# Fitting a minibinder to the helices of FlgN

The helices of the flagellar protein FlgN, here from Hyphomicrobiales, pose a problem of mixed chemistry. Leucines and isoleucines lie close to arginines, lysines and polar amides, so a binder has to cover greasy surface while accommodating the charges around it.

The target sequence: MVEQRIDSLRKREEEDHRSIIQVLEAIGACLDGERDMLADRRLSELQAYNTRKSRLLYELSRAINGNPGWRRIAGLRERLDDLNSKLRANARSLQAQAAAVRSVADLVINEIRDSEDDGTYSTASVAGRL

The starting design, a 65-residue minibinder: SEEQKEFEEAMKEYEEILAEEPESEEDKLKIQARGAIAEAKVLAKANPGFDKNFDPKKVLKDIVN

In silico complex, binder last:
């Protein structure tokens, strides 16, 4: 009787830990999909990934709050560090793409300014710079 | 709990960043990058080895360089 209850509590704890790990893996898969989306420049999908990430983060909070032993999950720190690494890589990719967008805009602005500083607006003047 | 409150504060910051209205394509991408760093902070609240010196501004600057 007592031995069966102890076994039942151990199984429930293992199921709760598995639930937390499953949420972490879902977050990782979402970040991998976001990485691929950024590499393909499919930026119209940003909102969908943001919505899914928010949902998964709240699921993680609920799973942790319902499991007071969650800090004892084997490999938890390594899994969280891996997710953090994926997040930083995605942030790096986003910053690089933003910088590229800025660089194109700056080139256009500088071409306009160079034309105005010359005091001429003719195509021959621009061609003379080649 | 204190941990729960810290988690919810980090989640609020994350959601506020993503709700910002972008002014340009560049701004849209920068908002998303800040969102990624805020998400890292959310996950750091769950990490037993949380770095108390975590500074989102410094991390974001290091990523750009």
């Amino acid at each position: 009787m007592v031995e069966q209850r102890i076994d039942s509590l151990r199984k429930r704890e293992e199921e709760d830990h598995r639930s937390i790990i499953q949420v972490l893996e879902a977050i990782g898969a979402c970040l991998d999909g976001e990485r691929d989306m950024l590499a393909d420049r499919r930026l119209s999908e940003l909102q969908a990934y943001n919505t899914r990430k928010s949902r998964l983060l709240y699921e993680l909070s609920r799973a942790i709050n319902g499991n007071p032993g969650w800090r004892r999950i084997a490999g938890l720190r390594e899994r969280l560090d891996d997710l953090n690494s994926k997040l930083r890589a995605n942030a790096r990719s986003l910053q690089a793409q933003a910088a590229a967008v800025r660089s194109v805009a700056d080139l256009v602005i500088n071409e306009i300014r160079d034309s105005e500083d010359d005091g001429t607006y003719s195509t021959a003047s621009v061609a003379g710079r080649l | 709990s204190e941990e729960q409150k810290e988690f919810e504060e980090a989640m609020k910051e994350y959601e506020e960043i993503l709700a910002e209205e972008p002014e340009s394509e560049e701004d849209k991408l920068k908002i998303q990058a800040r969102g990624a760093i805020a998400e890292a902070k959310v996950l750091a609240k769950a990490n037993p080895g949380f770095d108390k010196n975590f500074d989102p501004k410094k991390v974001l600057k290091d990523i750009v360089n």

All structures and binding effects described here come from computation, with no experimental measurement. Each trial makes one or more substitutions in the template, meaning the best design so far, and is judged against it. At the outset, the binder's first helix lies along the target's Asn50 to Ser61, its second reaches from Arg102 to Leu57, and a loop leads to a third helix beside Ala91 and Gln95.

## The second helix

Variant Ala33Pro is predicted to be a severely compromised binder. In the template, Ala33 rests against the target's Gln95, but with proline no reliable bound structure emerges. Proline lacks the amide hydrogen that a helix needs for backbone hydrogen bonding, so a distorted second helix is a likely cause. Alanine stays.

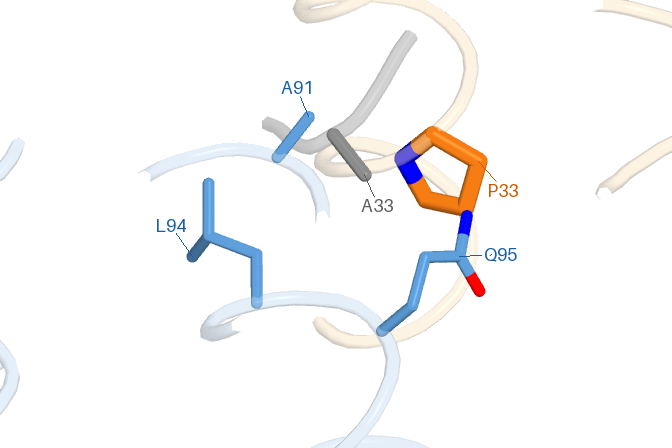
Ala33Pro laid onto the template's pose near the target's Ala91, Leu94 and Gln95, with the old side chain gray, the new one orange and target residues blue. The close-ups each come from a single predicted structure, whose polar contacts are dashed; only those that persist from model to model count as bonds in the text.

When Leu43Asn is introduced into the template, predicted binding declines sharply. The binder's Leu43 lies against the target's Leu57, and this variant also fails to settle into a dependable pose. Asparagine is close to leucine in size, but its amide needs hydrogen-bond partners that a leucine surface cannot supply, which may explain the loss. Leucine is retained.

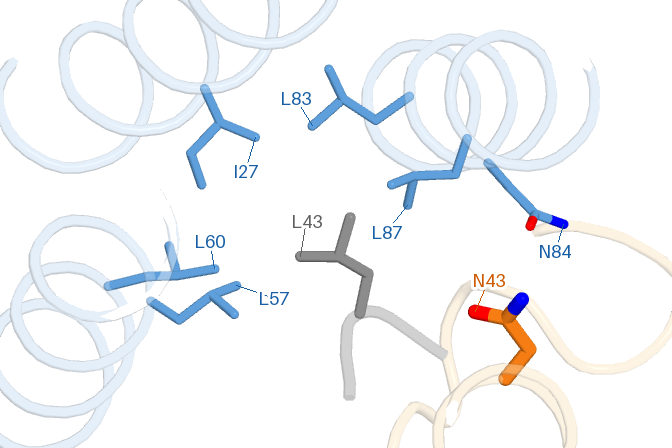
Leu43Asn overlaid on the template's pose, with the target's Ile27, Leu57, Leu60, Leu83 and Leu87.

With Glu26Gln, the binder is expected to bind about as tightly. Glutamine gives up a salt bridge to the target's Arg102, keeps touching Ala98 and Val101, and hydrogen bonds to the Ala98 backbone. The binder's Lys30 also no longer sits near the like charge of Arg102. These changes may cancel, and the template keeps glutamate.

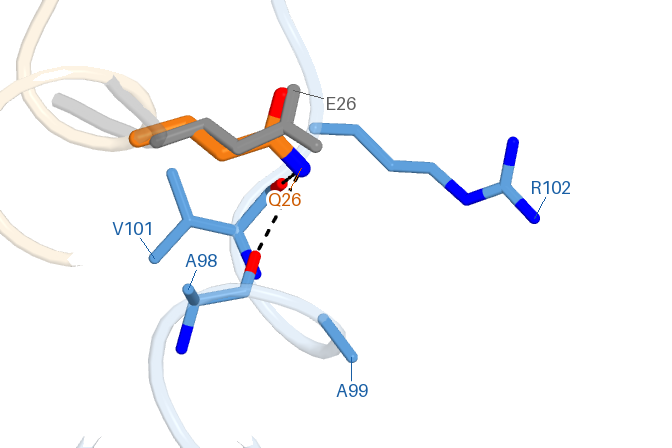
Glu26Gln beside the target's Ala98, Val101 and Arg102.

## The third helix and the middle of the interface

Variant Ile63Val behaves in the prediction much like the template. Isoleucine touches the target's Ala91, Arg92 and Gln95, while valine, one carbon smaller, reaches only Gln95. The extra reach appears to be worth little, and the template is unchanged.

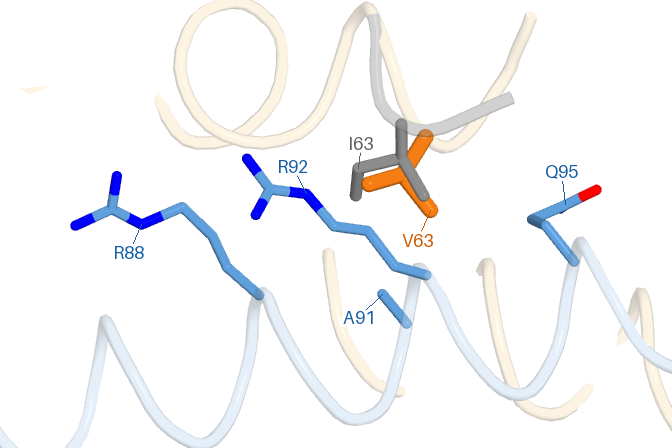
Ile63Val with the target's Arg88, Ala91, Arg92 and Gln95.

When Glu39Phe is introduced, modelled binding improves greatly. Glu39, on the second helix, forms a salt bridge with the target's Lys53, but also lies against Leu57 and Leu87. Phenylalanine keeps contact with all three and adds Ile27. Holding a carboxylate among leucines probably costs more in lost hydration than the salt bridge repays, a cost that a nonpolar side chain avoids. This variant becomes the template.

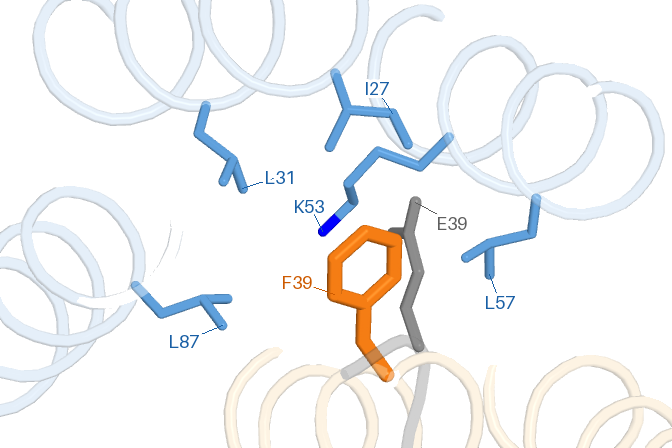
Glu39Phe among the target's Ile27, Leu31, Lys53, Leu57 and Leu87, with the old binder laid onto the new pose.

With Val59Leu, the binder is expected to bind more tightly. From the third helix, valine only grazes the target's Asn84, whereas leucine settles against Leu87, Arg88 and Ala91. The longer side chain seems to span a gap to the same patch that Phe39 covers, and leucine also suits a helix better than valine does. Leu59 is carried forward.

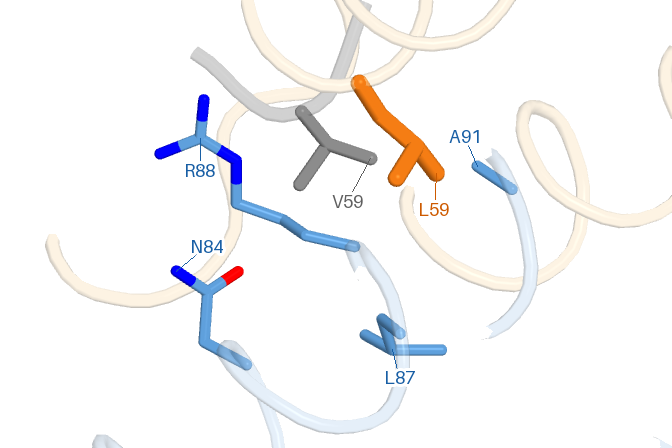
Val59Leu beside the target's Asn84, Leu87, Arg88 and Ala91.

## The loop before the third helix

Variant Phe54Leu is predicted to be a weaker binder. In the template, the ring of Phe54 lies across the target's Leu80, Leu83, Asn84 and Leu87, while leucine makes no lasting contact. The binder's Leu43 and Leu59 lose contacts too, though others appear farther away. Being nonpolar is apparently not enough here, and the ring's breadth may help seat the loop. Phenylalanine stays.

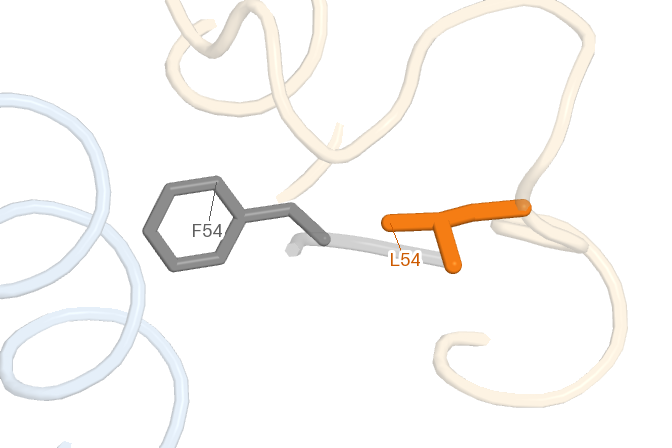
Phe54Leu with the old binder laid onto the new pose and no target residue near enough to be drawn.

When Asn47Phe is introduced, computed binding improves. In the current template, asparagine touches the target's Ile64 and Trp70. Phenylalanine keeps both and extends to Leu24, Leu60, Leu76 and Leu80. This cluster is overwhelmingly hydrophobic, so a ring plausibly fills it better than a small amide can. Phe47 joins the template.

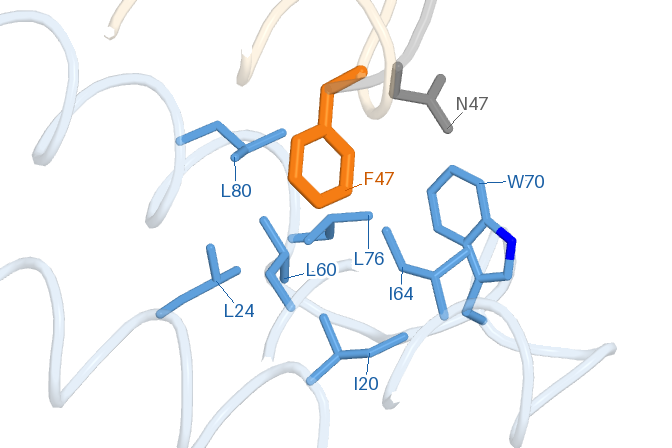
Asn47Phe among the target's Leu24, Leu60, Ile64, Trp70, Leu76 and Leu80, with the old binder laid onto the new pose.

## The outer helices and the interface rim

With Ile63Val, tried again in this newer template, the binder is expected to bind about as tightly. Isoleucine now touches the target's Gln95 and Ala96, while valine touches Ala91 and Gln95. The position again seems indifferent to a small change in size, and isoleucine remains.

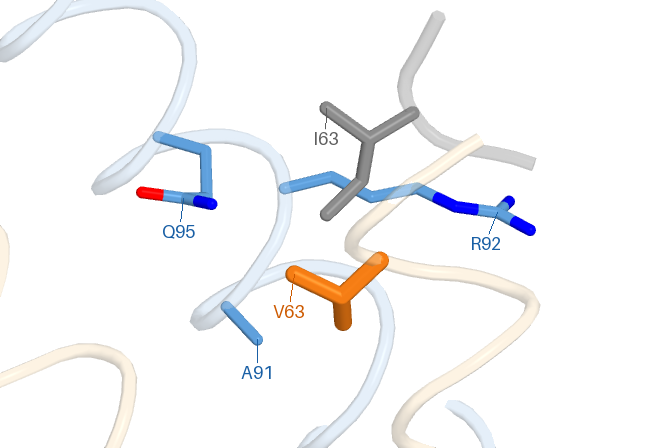
Ile63Val near the target's Ala91, Arg92 and Gln95, with the old binder laid onto the new pose.

Variant Tyr14Asp + Leu18Ile comes out as a much poorer binder in the prediction. On the first helix, Tyr14 covers the target's Ser54 and Leu57, and Leu18 meets Asn50. Neither replacement holds a steady contact, and the distant salt bridge from the binder's Asp62 to the target's Arg92 is also lost. A carboxylate near Leu57 may be costly, and both new residues favor helices less, but the two effects cannot be separated. The pair is discarded.

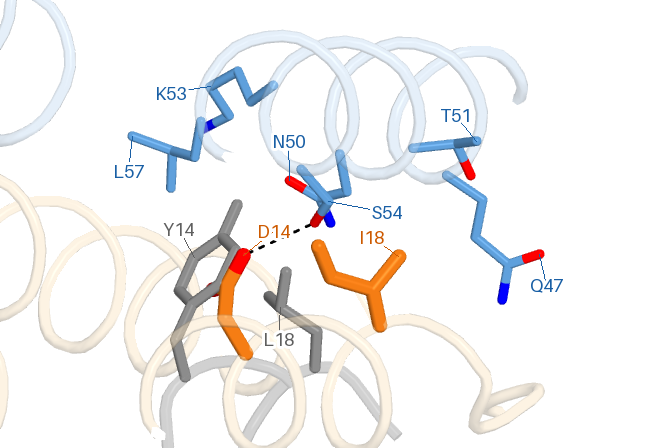
Tyr14Asp + Leu18Ile facing the target's Asn50, Lys53, Ser54 and Leu57.

When Phe50Tyr is introduced, predicted binding holds steady. In the loop, phenylalanine touches the target's Leu80, Leu83 and Asn84, and its backbone hydrogen bonds to Asn84. Tyrosine lies instead against Trp70, Leu76, Arg77 and Leu80. This looks like an even trade of one surface for another, and the template keeps phenylalanine.

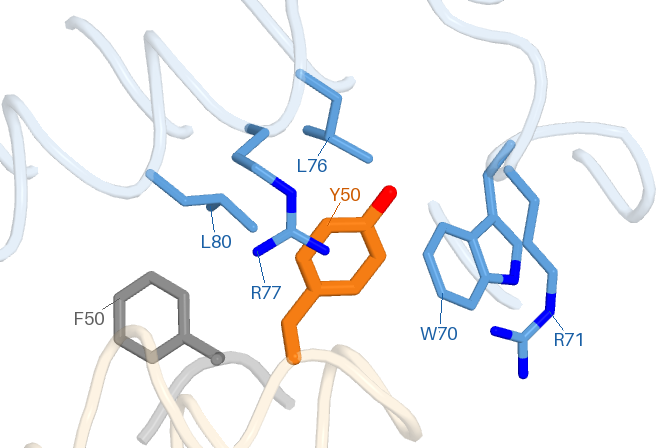
Phe50Tyr with the target's Trp70, Arg71, Leu76, Arg77 and Leu80, the old binder laid onto the new pose.

With Tyr14Ser + Glu25Lys, the binder is expected to bind about as tightly. Serine only brushes the target's Leu57, while the binder's Leu18 picks up Lys53 and Ser54. Lys25 gives up the salt bridge to the target's Arg41 but touches its Leu43 and Val101. Unless the substitutions offset each other, neither the tyrosine ring nor that salt bridge is essential, so loss of the ring alone is an unlikely explanation for the Tyr14Asp + Leu18Ile result. Neither substitution is kept.

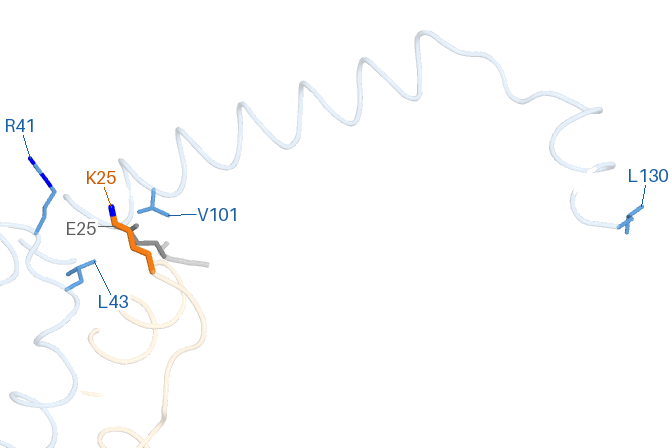
Glu25Lys near the target's Arg41, Leu43 and Val101.

Variant Gln4Ser is modelled as equivalent to the template. Glutamine hydrogen bonds to the target's Ser61 and Asn65, whereas the shorter serine scarcely reaches Asn65. Such bonds near the end of a helix may add little because water can replace them. Gln4 remains.

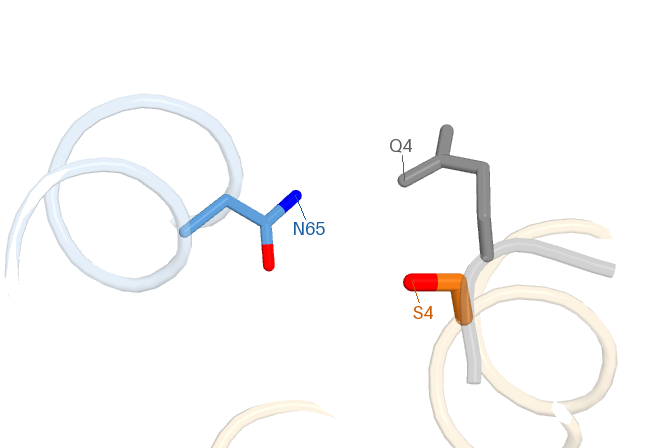
Gln4Ser beside the target's Asn65, with the old binder laid onto the new pose.

When Ile63Glu is introduced, computed binding is essentially unchanged. Glutamate abandons isoleucine's contacts with the target's Gln95 and Ala96 and finds no steady partner, and the neighboring Asp62 loses its salt bridge to the target's Arg92. Together with the valine trials, this suggests a peripheral position where a charge can stay in water. The template keeps isoleucine.

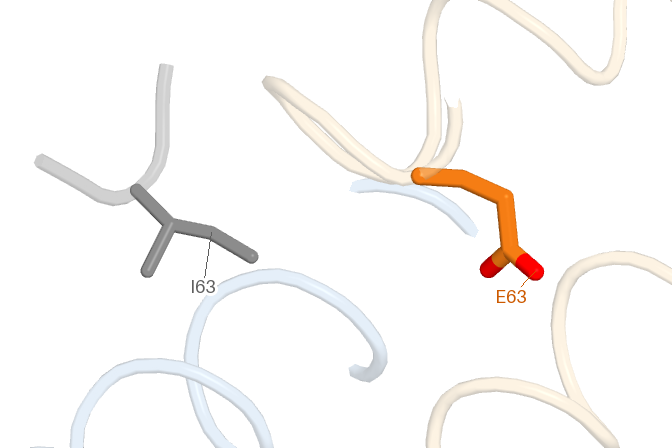
Ile63Glu with the old binder laid onto the new pose and no target residue within drawing range.

With Phe7Trp, the binder is expected to bind just as tightly. Both rings lie against the target's Leu57, Tyr58 and Ser61. The larger indole finds no new partner, which may be why it brings no gain, and Phe7 stays.

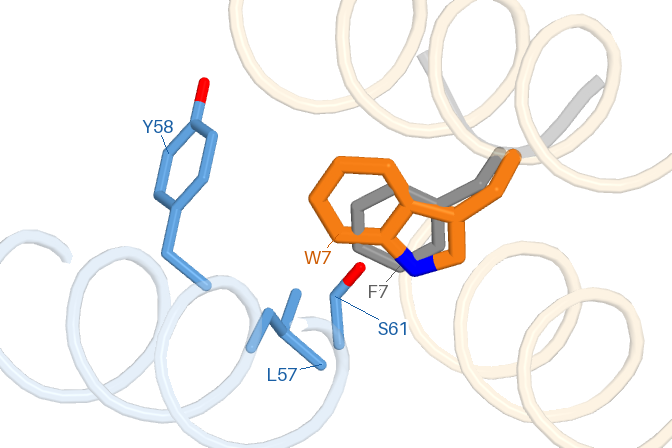
Phe7Trp against the target's Leu57, Tyr58 and Ser61.

## Around the target's Leu80 and Leu87

Variant Phe50Tyr + Asn53Phe is predicted to be an improved binder. Tyr50 moves to the target's Trp70, Arg71 and Leu76 while staying on Leu80. Asn53 offers only a backbone hydrogen bond to the target's Arg88, but Phe53 lies against Arg77, Leu80 and Asp81 and takes over the backbone bond to Asn84 that residue 50 gives up. Since Phe50Tyr alone is neutral, the gain probably involves nonpolar contact at position 53, though it may depend on the pairing. Both substitutions enter the template.

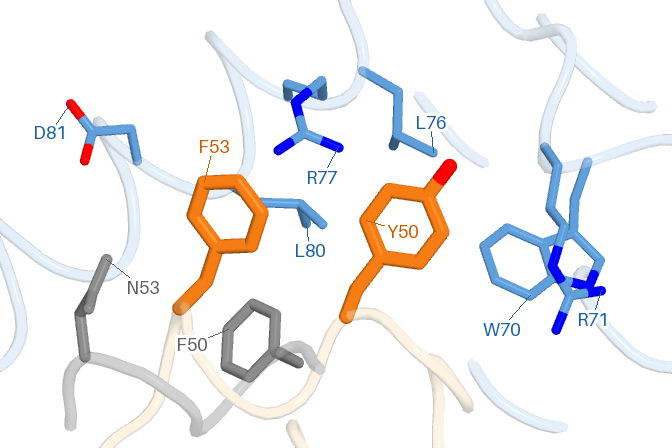
Phe50Tyr + Asn53Phe with the target's Trp70, Arg71, Leu76, Arg77, Leu80 and Asp81, the old binder laid onto the new pose.

When Phe53Val is introduced, modelled binding holds steady. Valine loses the target's Asp81 but keeps Arg77, Leu80 and the backbone hydrogen bond to Asn84. A modest nonpolar side chain therefore seems sufficient here. With no clear gain, Phe53 stays.

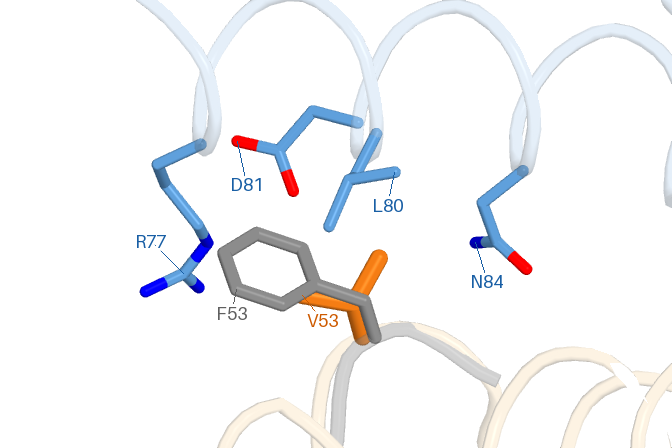
Phe53Val beside the target's Arg77, Leu80, Asp81 and Asn84.

With Phe39Val, the binder is expected to bind about as tightly. Of the ring's partners on the target, Ile27, Lys53, Leu57 and Leu87, valine keeps only Leu57. New hydrogen bonds from the binder's Glu15 to the target's Ser54, and from the backbone of the binder's Asn65 to the target's Gln95, may compensate. Even so, the result suggests that Glu39Phe owes more to removing the charge than to adding a ring. Phe39 is retained.

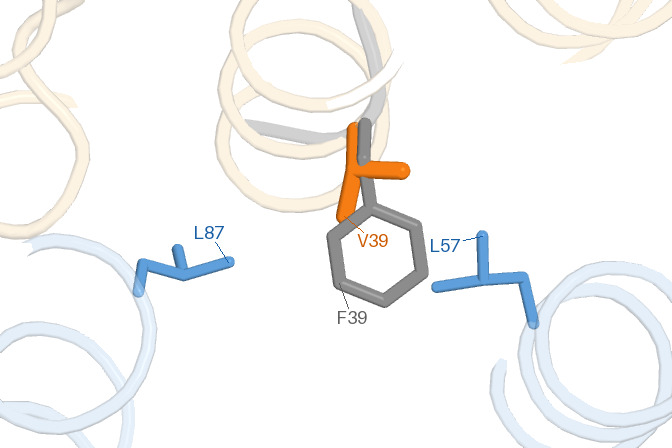
Phe39Val near the target's Leu57 and Leu87, with the old binder laid onto the new pose.

## What FlgN wants from a binder

The best design carries Glu39Phe + Asn47Phe + Phe50Tyr + Asn53Phe + Val59Leu. It is predicted to bind far better than the starting design, with a confidently modelled interface.

Its sequence: SEEQKEFEEAMKEYEEILAEEPESEEDKLKIQARGAIAFAKVLAKAFPGYDKFFDPKKLLKDIVN

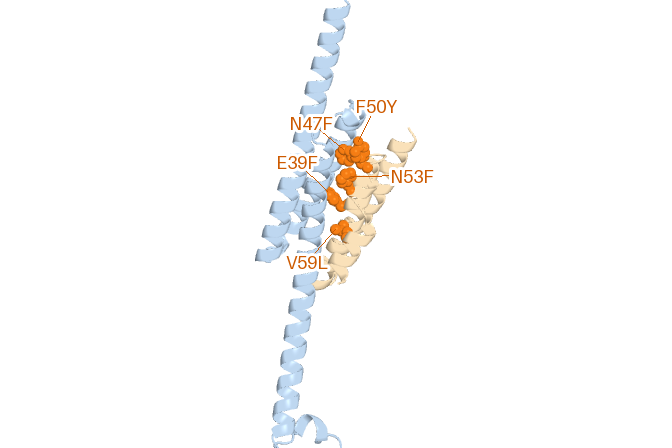
The whole final complex, with the target pale blue, the binder pale orange and the side chains that differ from the start as orange spheres.

The predictions favor continuous nonpolar cover from the target's Leu57 and Leu87 across to Leu80 and Trp70. On the binder's second helix, position 39 needs a nonpolar side chain, with phenylalanine or valine both serving, and leucine suits position 43. On the third helix, position 59 does better with leucine's reach than with valine. In the loop, phenylalanine is favored at 47 and 54, and Tyr50 works well alongside either phenylalanine or valine at 53.

The rim appears more forgiving. The binder's positions 4, 7, 26 and 63 accept the substitutions tried, as do Ser14 and Lys25 together, and individual salt bridges there seem to matter little. The predictions argue against proline within the second helix, Asp14 combined with Ile18, and shrinking Phe54 to leucine. Above all, they favor keeping carboxylates and amides out of the target's leucine-rich patches, even where a salt bridge is on offer.